The target is an AlpA family transcriptional regulator from Acuticoccus.

Target sequence: MERAVMDIDHNALRPITVQLKDAHKMIGIGRTSFYDLMKRPEFPRPVEIIPGRKSFVVSEIEQWVASRLAARGEAA

Starting minibinder sequence: QDYARLIEEAKKEGANPELIKLLISESGKSPSEAVEFAINLTEEAIEAMFDDKKFDKVKNKYLEFAKKSGSSEIESFIERFLND

Computed backbone of the complex, before any changes:
């Protein structure tokens, strides 16, 4: 029964969360700018995956970025 | 002695250039030591932002350094940076 467990390309896996120290790389900004961004109430808050370990949800960061682009394009 | 290039490279890594300049002029750190310090401060603040106990530890660590440096400018910067 070796089903064809061929489904998912290993390189196609995407992280669901990202550690606080690495999230700025997803956005392409420096740590200092990201520190200021994290203080804004509209920026996503992290989740605690296990006690003591917080991470951002990748899709929420992506949605935040998308909302910034949409706001810019909606000025028409 | 090319501080301008070091500072530009440090900005890419997310180090605060104002702090780097203060550390070099007020604490006697070399440019590379100042850059590493500034990066670590910001990274530790990011890691601790949502945990009050961790953030207090980060504040105590860096404010103790600032007090030992004898520079009120370094202390004032760190207080503003970490206290919002």
């Amino acid at each position: 029964m070796e089903r064809a467990v061929m489904d998912i390309d290993h390189n196609a896996l995407r992280p669901i969360t990202v550690q606080l120290k690495d999230a700025h790389k997803m956005i392409g900004i420096g740590r200092t700018s990201f520190y200021d961004l994290m203080k804004r109430p509209e920026f996503p808050r992290p989740v605690e995956i296990i006690p003591g370990r917080k991470s951002f949800v990748v899709s929420e960061i992506e949605q935040w970025v998308a909302s910034r682009l949409a706001a810019r394009g909606e000025a028409a | 002695q090319d501080y301008a290039r070091l500072i530009e490279e440090a900005k890419k890594e997310g180090a605060n250039p104002e702090l780097i300049k203060l550390l070099i002029s007020e604490s006697g750190k070399s440019p590379s030591e100042a850059v590493e310090f500034a990066i670590n401060l910001t990274e530790e603040a990011i890691e601790a932002m949502f945990d009050d106990k961790k953030f207090d530890k980060v504040k105590n660590k860096y404010l103790e350094f600032a007090k030992k440096s004898g520079s009120s400018e370094i202390e004032s910067f760190i207080e503003r940076f970490l206290n919002d």

All the structures and changes in binding described here are computed, not measured.

The first trial makes Glu47→Phe + Phe50→Glu in the binder, and the variant is predicted to bind much more weakly than the starting design. Originally, Glu47 in helix 3 lies against the target's Lys21 and hydrogen-bonds to its backbone, while the loop residue Phe50 rests on the target's Met38, Arg45, Pro46 and Lys54. The variant cannot be placed reliably, and the effects of its two substitutions cannot be separated.

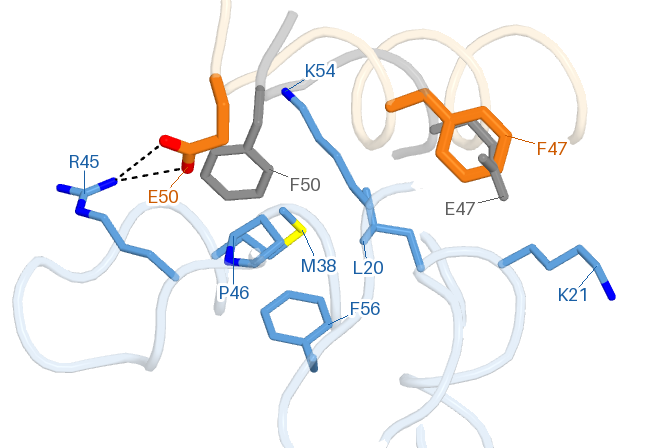
Glu47→Phe + Phe50→Glu, with old side chains in gray, new ones in orange and target residues, including Lys21, Met38 and Pro46, in blue. The close-ups each come from a single predicted structure, whose polar contacts are dashed; the discussion ignores those that don't recur across predictions.

With Glu43→Lys, in helix 3, the modelled interaction gets far weaker. Glu43 touches the target's Lys21 and forms a salt bridge with its Arg31. No dependable binding mode emerges for the variant, but a positive charge beside these basic residues would probably turn attraction into repulsion.

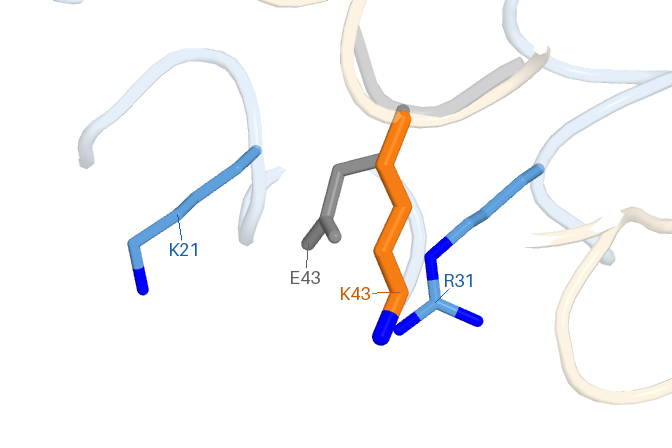
Glu43→Lys, laid onto the earlier design's pose beside the target's Lys21 and Arg31.

Glu47→Asn + Phe50→Glu is strongly disfavored by the calculation. Asparagine keeps position 47 polar, yet the binder's placement is again uncertain. The substitution shared with the first trial, Phe50→Glu, is a suspect because it swaps an aromatic ring for a charge, although neither pair isolates it.

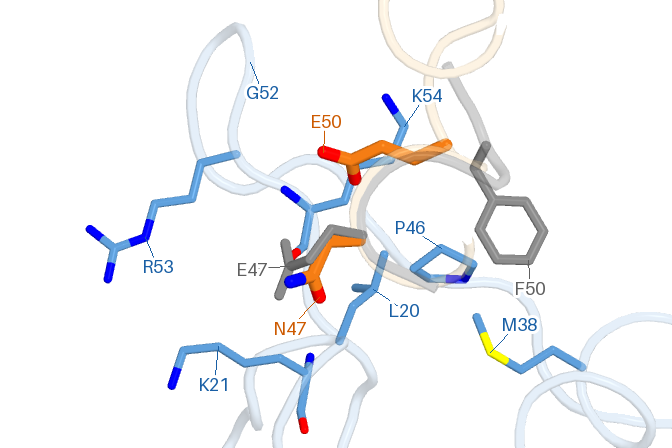
Glu47→Asn + Phe50→Glu near the target's Leu20, Lys21, Met38, Pro46 and Lys54.

The variant carrying Ile46→Val + Asp84→Glu is predicted to bind far more weakly. Ile46, in helix 3, nestles among the target's Leu20, Arg31, Phe34, Tyr35 and Met38, and the binder's terminal Asp84 forms a salt bridge with the target's Lys39. The smaller valine may underfill that largely hydrophobic patch, but with no trustworthy structure, the longer acid at position 84 cannot be ruled out.

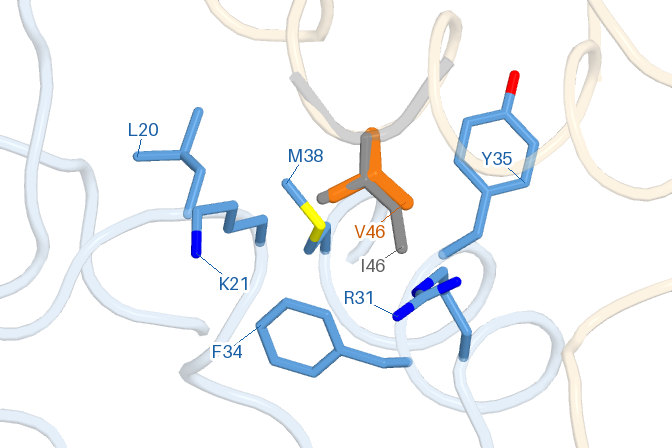
Ile46→Val among the target's Leu20, Arg31, Phe34, Tyr35 and Met38.

Next comes Met49→Val + Phe50→Tyr, which is predicted to bind more tightly. Val49, in helix 3, retains methionine's contacts with the target's Tyr35 and Met38 but not with Lys39. Tyr50 still rests on the target's Met38, Arg45 and Pro46, exchanges Lys54 for Phe56, and adds a hydrogen bond to the Met38 backbone. The binder's Phe55 also comes to lie against the target's Tyr35.

Tyrosine plausibly suits this site by preserving the ring while supplying a hydroxyl, though either substitution could contribute. Both are carried forward in the best design so far.

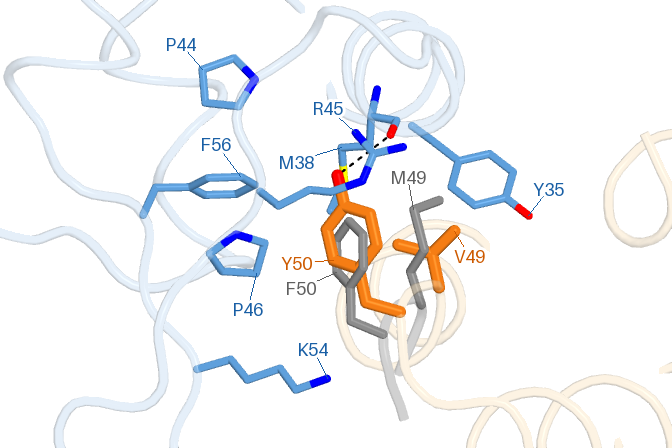
Met49→Val + Phe50→Tyr with the target's Tyr35, Met38, Arg45, Pro46 and Phe56.

On this new background, Phe81→Leu in helix 5 makes the modelled interaction much weaker. Phe81 sits against the target's Tyr35, whereas leucine only grazes it. Being hydrophobic seems insufficient here, and the reach and flat face of the ring probably matter.

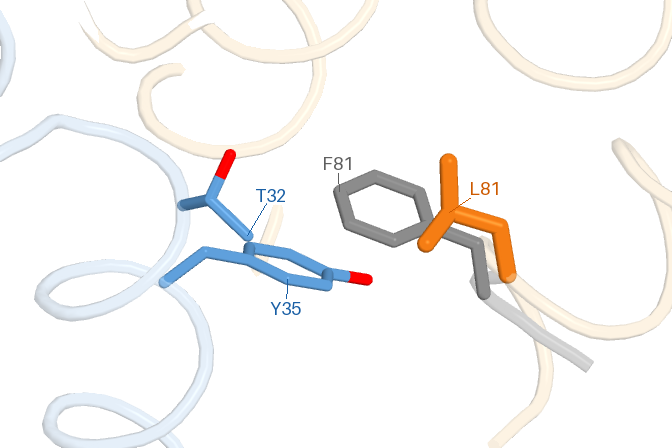
Phe81→Leu beside the target's Thr32 and Tyr35.

Gly14→Glu, in the loop after helix 1, leaves predicted binding about the same. Glycine's backbone hydrogen-bonds to the target's Thr32. Glutamate loses the backbone-to-backbone part of that link, but touches the target's Gly30 and Arg31, forming a salt bridge with the arginine and a hydrogen bond to its backbone. The gains and losses may cancel, so added contacts need not mean a better design. Gly14 stays.

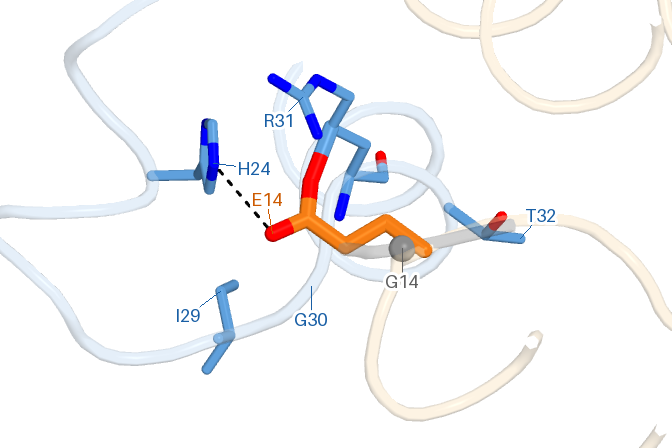
Gly14→Glu near the target's Gly30, Arg31 and Thr32.

The calculation strongly disfavors Tyr50→Asp. It finds no reliable arrangement for the complex, so the explanation must come from what is removed. A short, charged aspartate is unlikely to cover the target's Met38, Pro46 and Phe56 as the tyrosine ring does.

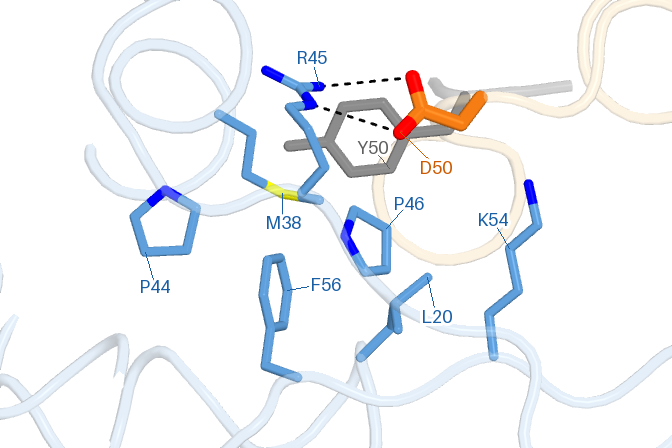
Tyr50→Asp with the target's Met38, Arg45, Pro46 and Phe56.

Tyr50→Glu is also predicted to bind much more weakly than the best design so far. A longer acid still leaves the binder's position unresolved. Although the target's Arg45 and Lys54 are nearby, their positive charges apparently cannot make up for the missing ring.

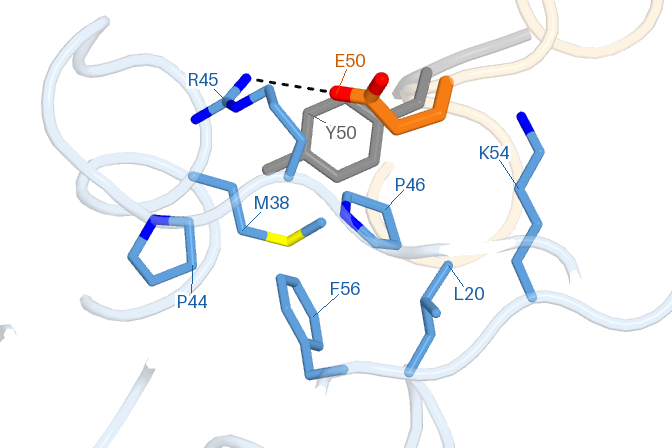
Tyr50→Glu with the target's Met38, Arg45, Pro46 and Lys54.

With Glu13→Gln + Phe81→Leu, the modelled interaction becomes far weaker. In helix 1, Gln13 keeps a backbone hydrogen bond to the target's Arg31 but loses the salt bridge. Leu81 only skims the target's Thr32, Tyr35 and Lys39, while the backbone of the binder's Leu82 gains a hydrogen bond to Tyr35. Since Phe81→Leu alone causes a large predicted loss, this trial says little about glutamine.

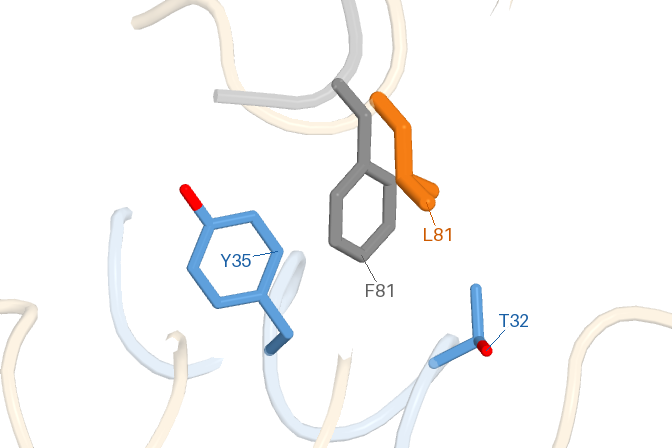
Phe81→Leu near the target's Thr32 and Tyr35.

Thr42→Ile, in helix 3, makes essentially no difference to predicted binding. Threonine touches the target's Arg31, and isoleucine extends that contact to Thr32 and Tyr35, while the binder's Glu43 also settles against Arg31. The contacts do not explain why this extra packing brings no benefit, and Thr42 is retained.

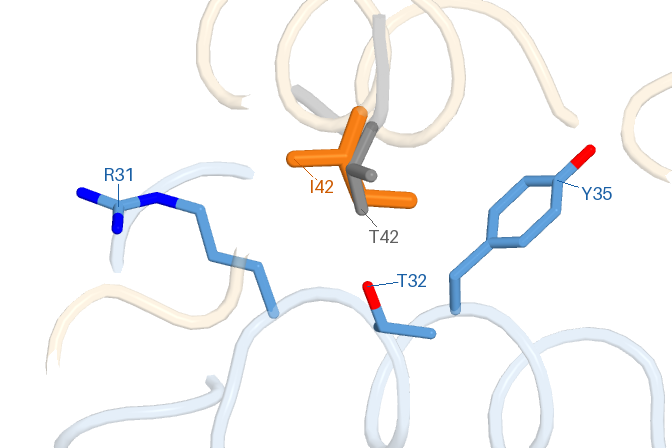
Thr42→Ile beside the target's Arg31, Thr32 and Tyr35.

The pair Glu47→Val + Tyr50→Phe is predicted to bind more weakly. Val47 leans on the target's Lys21 without glutamate's hydrogen bond to its backbone. Phe50 stays on the target's Met38 and Pro46 and picks up Lys54, but loses Arg45, Phe56 and the bond to the Met38 backbone. The binder's Val49 gains contact with the target's Lys39. The missing hydrogen bonds are a plausible cause, though their shares are unknown.

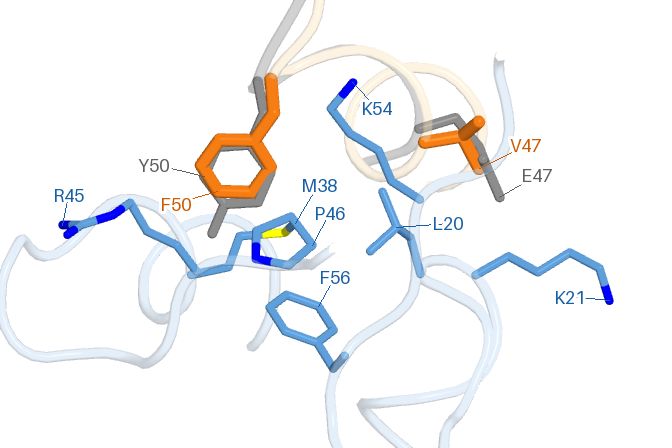
Glu47→Val + Tyr50→Phe near the target's Lys21, Met38, Pro46 and Lys54.

Leu82→Lys, in helix 5, is heavily disfavored by the calculation. Leu82 has only a glancing contact with the target's Tyr35, and the variant has no well-defined placement, so direct contacts do not account for the result. The leucine might instead support the binder's own fold, a role poorly suited to a charged residue.

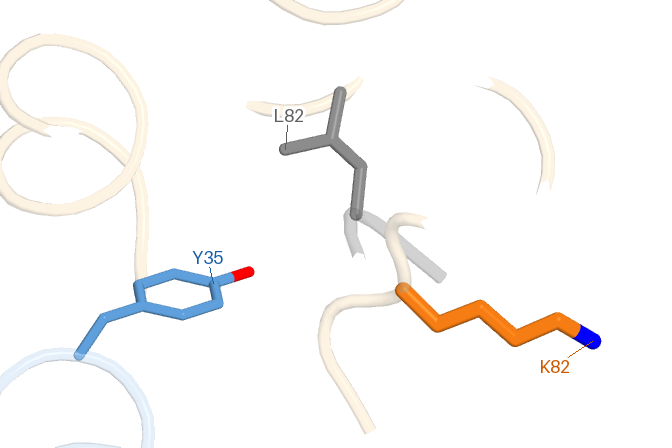
Leu82→Lys beside the target's Tyr35.

Ala45→Ile + Glu47→Asn, both in helix 3, makes the modelled interaction much weaker. Ala45 fits against the target's Tyr35, where a branched side chain may be too bulky, and asparagine may be too short to reach the backbone of the target's Lys21. Both ideas are tentative, since the substitutions come together and the variant's structure on the target is uncertain.

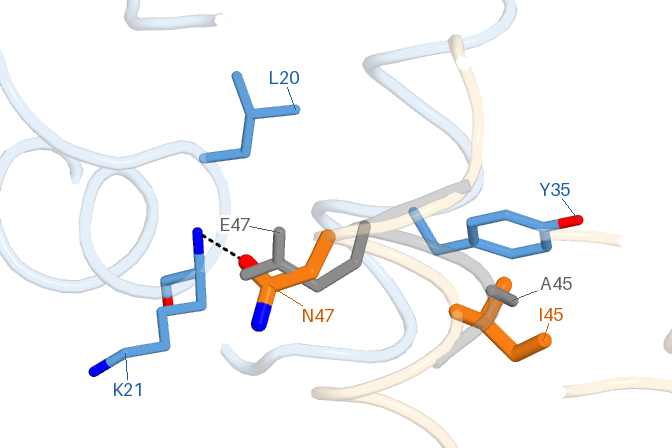
Ala45→Ile + Glu47→Asn with the target's Leu20, Lys21 and Tyr35.

With Ala15→Ile, in the loop after helix 1, the modelled interaction gets stronger. Alanine only brushes the target's Thr32, and isoleucine makes similarly light contact with Arg31 and Thr32. However, the neighboring Gly14 gains a backbone-to-backbone hydrogen bond with the target's Arg31. The benefit may therefore be indirect, with the branched side chain holding the loop in a suitable shape. Ile15 joins Val49 and Tyr50 in the best design so far.

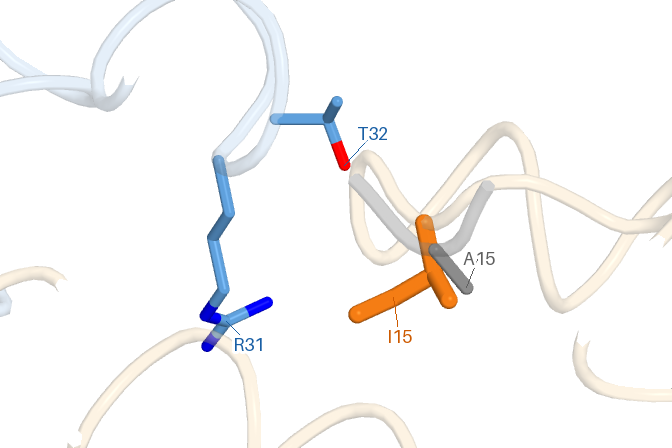
Ala15→Ile beside the target's Arg31 and Thr32.

Made on that design, Tyr50→Leu is predicted to bind far more weakly. Leucine reaches the target's Arg45 and Pro46 but gives up Phe56 and Met38, including the hydrogen bond. Elsewhere, the binder's Ile46 loses the target's Arg31, and Glu47 loses its bond to Lys21. New contacts from the binder's Ile15, Asn16 and Glu47 to the target's Arg31, Thr32 and Leu20, respectively, do not compensate. Taken with the acidic variants, this suggests that position 50 needs an aromatic ring.

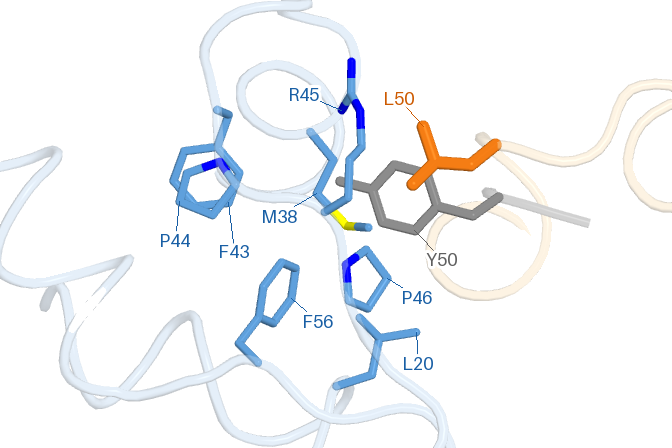
Tyr50→Leu among the target's Met38, Arg45, Pro46 and Phe56.

Glu13→Asn is disfavored by the calculation. The backbone hydrogen bond to the target's Arg31 survives, and the binder's Ile15 now lies against that arginine, but the neutral amide cannot form the salt bridge. Because this substitution is made alone, it offers clearer evidence than the glutamine trial that a negative charge probably helps here.

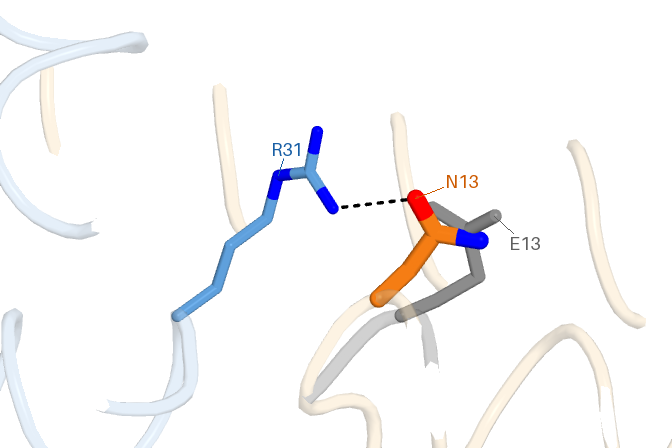
Glu13→Asn next to the target's Arg31.

Phe55→Pro, in helix 4, greatly weakens the modelled interaction. Phe55 rests on the target's Tyr35, whereas proline has no persistent contact with the target. The binder's Tyr50 gains contact with the target's Lys54, which is not enough. Proline lacks the backbone amide hydrogen used in helical bonding, so a distorted helix may add to the cost of losing the ring.

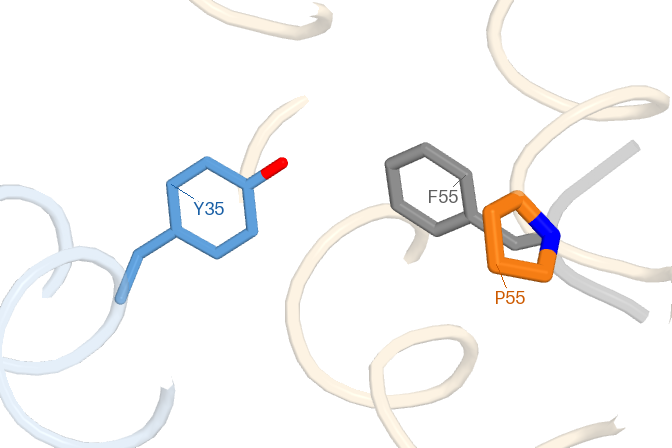
Phe55→Pro beside the target's Tyr35.

Glu47→Leu is predicted to bind much more weakly. Leucine scarcely reaches the target's Leu20 and Lys21, and its side chain cannot hydrogen-bond to the Lys21 backbone. The binder's Ile46 also loses contact with the target's Arg31, and the binder's Asp84 loses a backbone hydrogen bond to Lys39. Valine removed the same Lys21 bond in a paired trial with a smaller penalty, so these wider shifts may matter too.

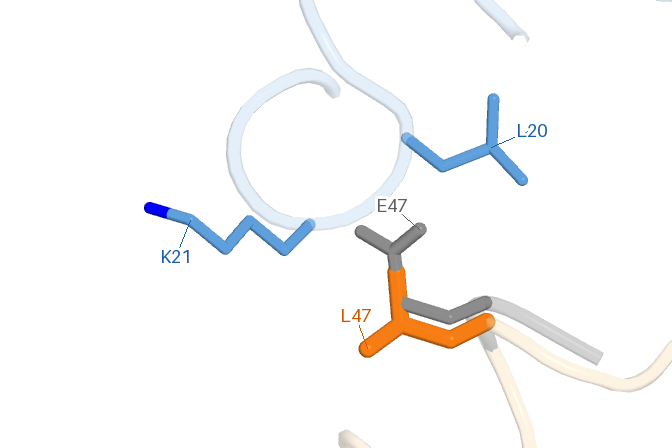
Glu47→Leu near the target's Leu20 and Lys21.

The best design overall carries Ala15→Ile + Met49→Val + Phe50→Tyr. It is predicted to bind far more tightly than the starting design, and its interface is modelled with moderate confidence.

Final sequence: QDYARLIEEAKKEGINPELIKLLISESGKSPSEAVEFAINLTEEAIEAVYDDKKFDKVKNKYLEFAKKSGSSEIESFIERFLND

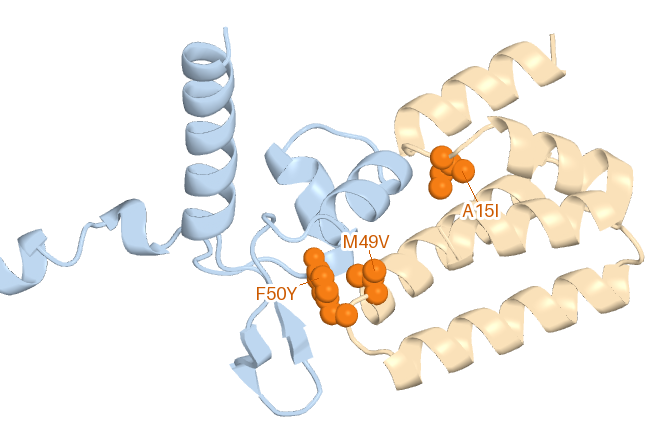
The final complex, with the target in pale blue, the binder in pale orange and the side chains that differ from the start as orange spheres.

For this target, the predictions favor a binder with a hydrophobic center covering the target's Tyr35 and Met38. The binder's Ile46 and Val49 touch both, while small Ala45 and the rings of Phe55 and Phe81 gather around Tyr35. Position 50 does best with an aromatic side chain, probably tyrosine, which can also hydrogen-bond to the target's Met38 backbone.

Around that center, the predictions favor glutamates at binder positions 13 and 43 to pair with the target's Arg31, and at 47 to reach the backbone of its Lys21. Isoleucine is preferred to alanine at 15, beside the Gly14 backbone that bonds to the target's Arg31 and Thr32. Extra side-chain contacts from binder positions 14 and 42 bring no predicted gain.

The calculations argue against acids or leucine at binder position 50, leucine at 47 or 81, asparagine at 13, proline at 55, and lysine at 43 or even at 82, where direct contact with the target is minimal.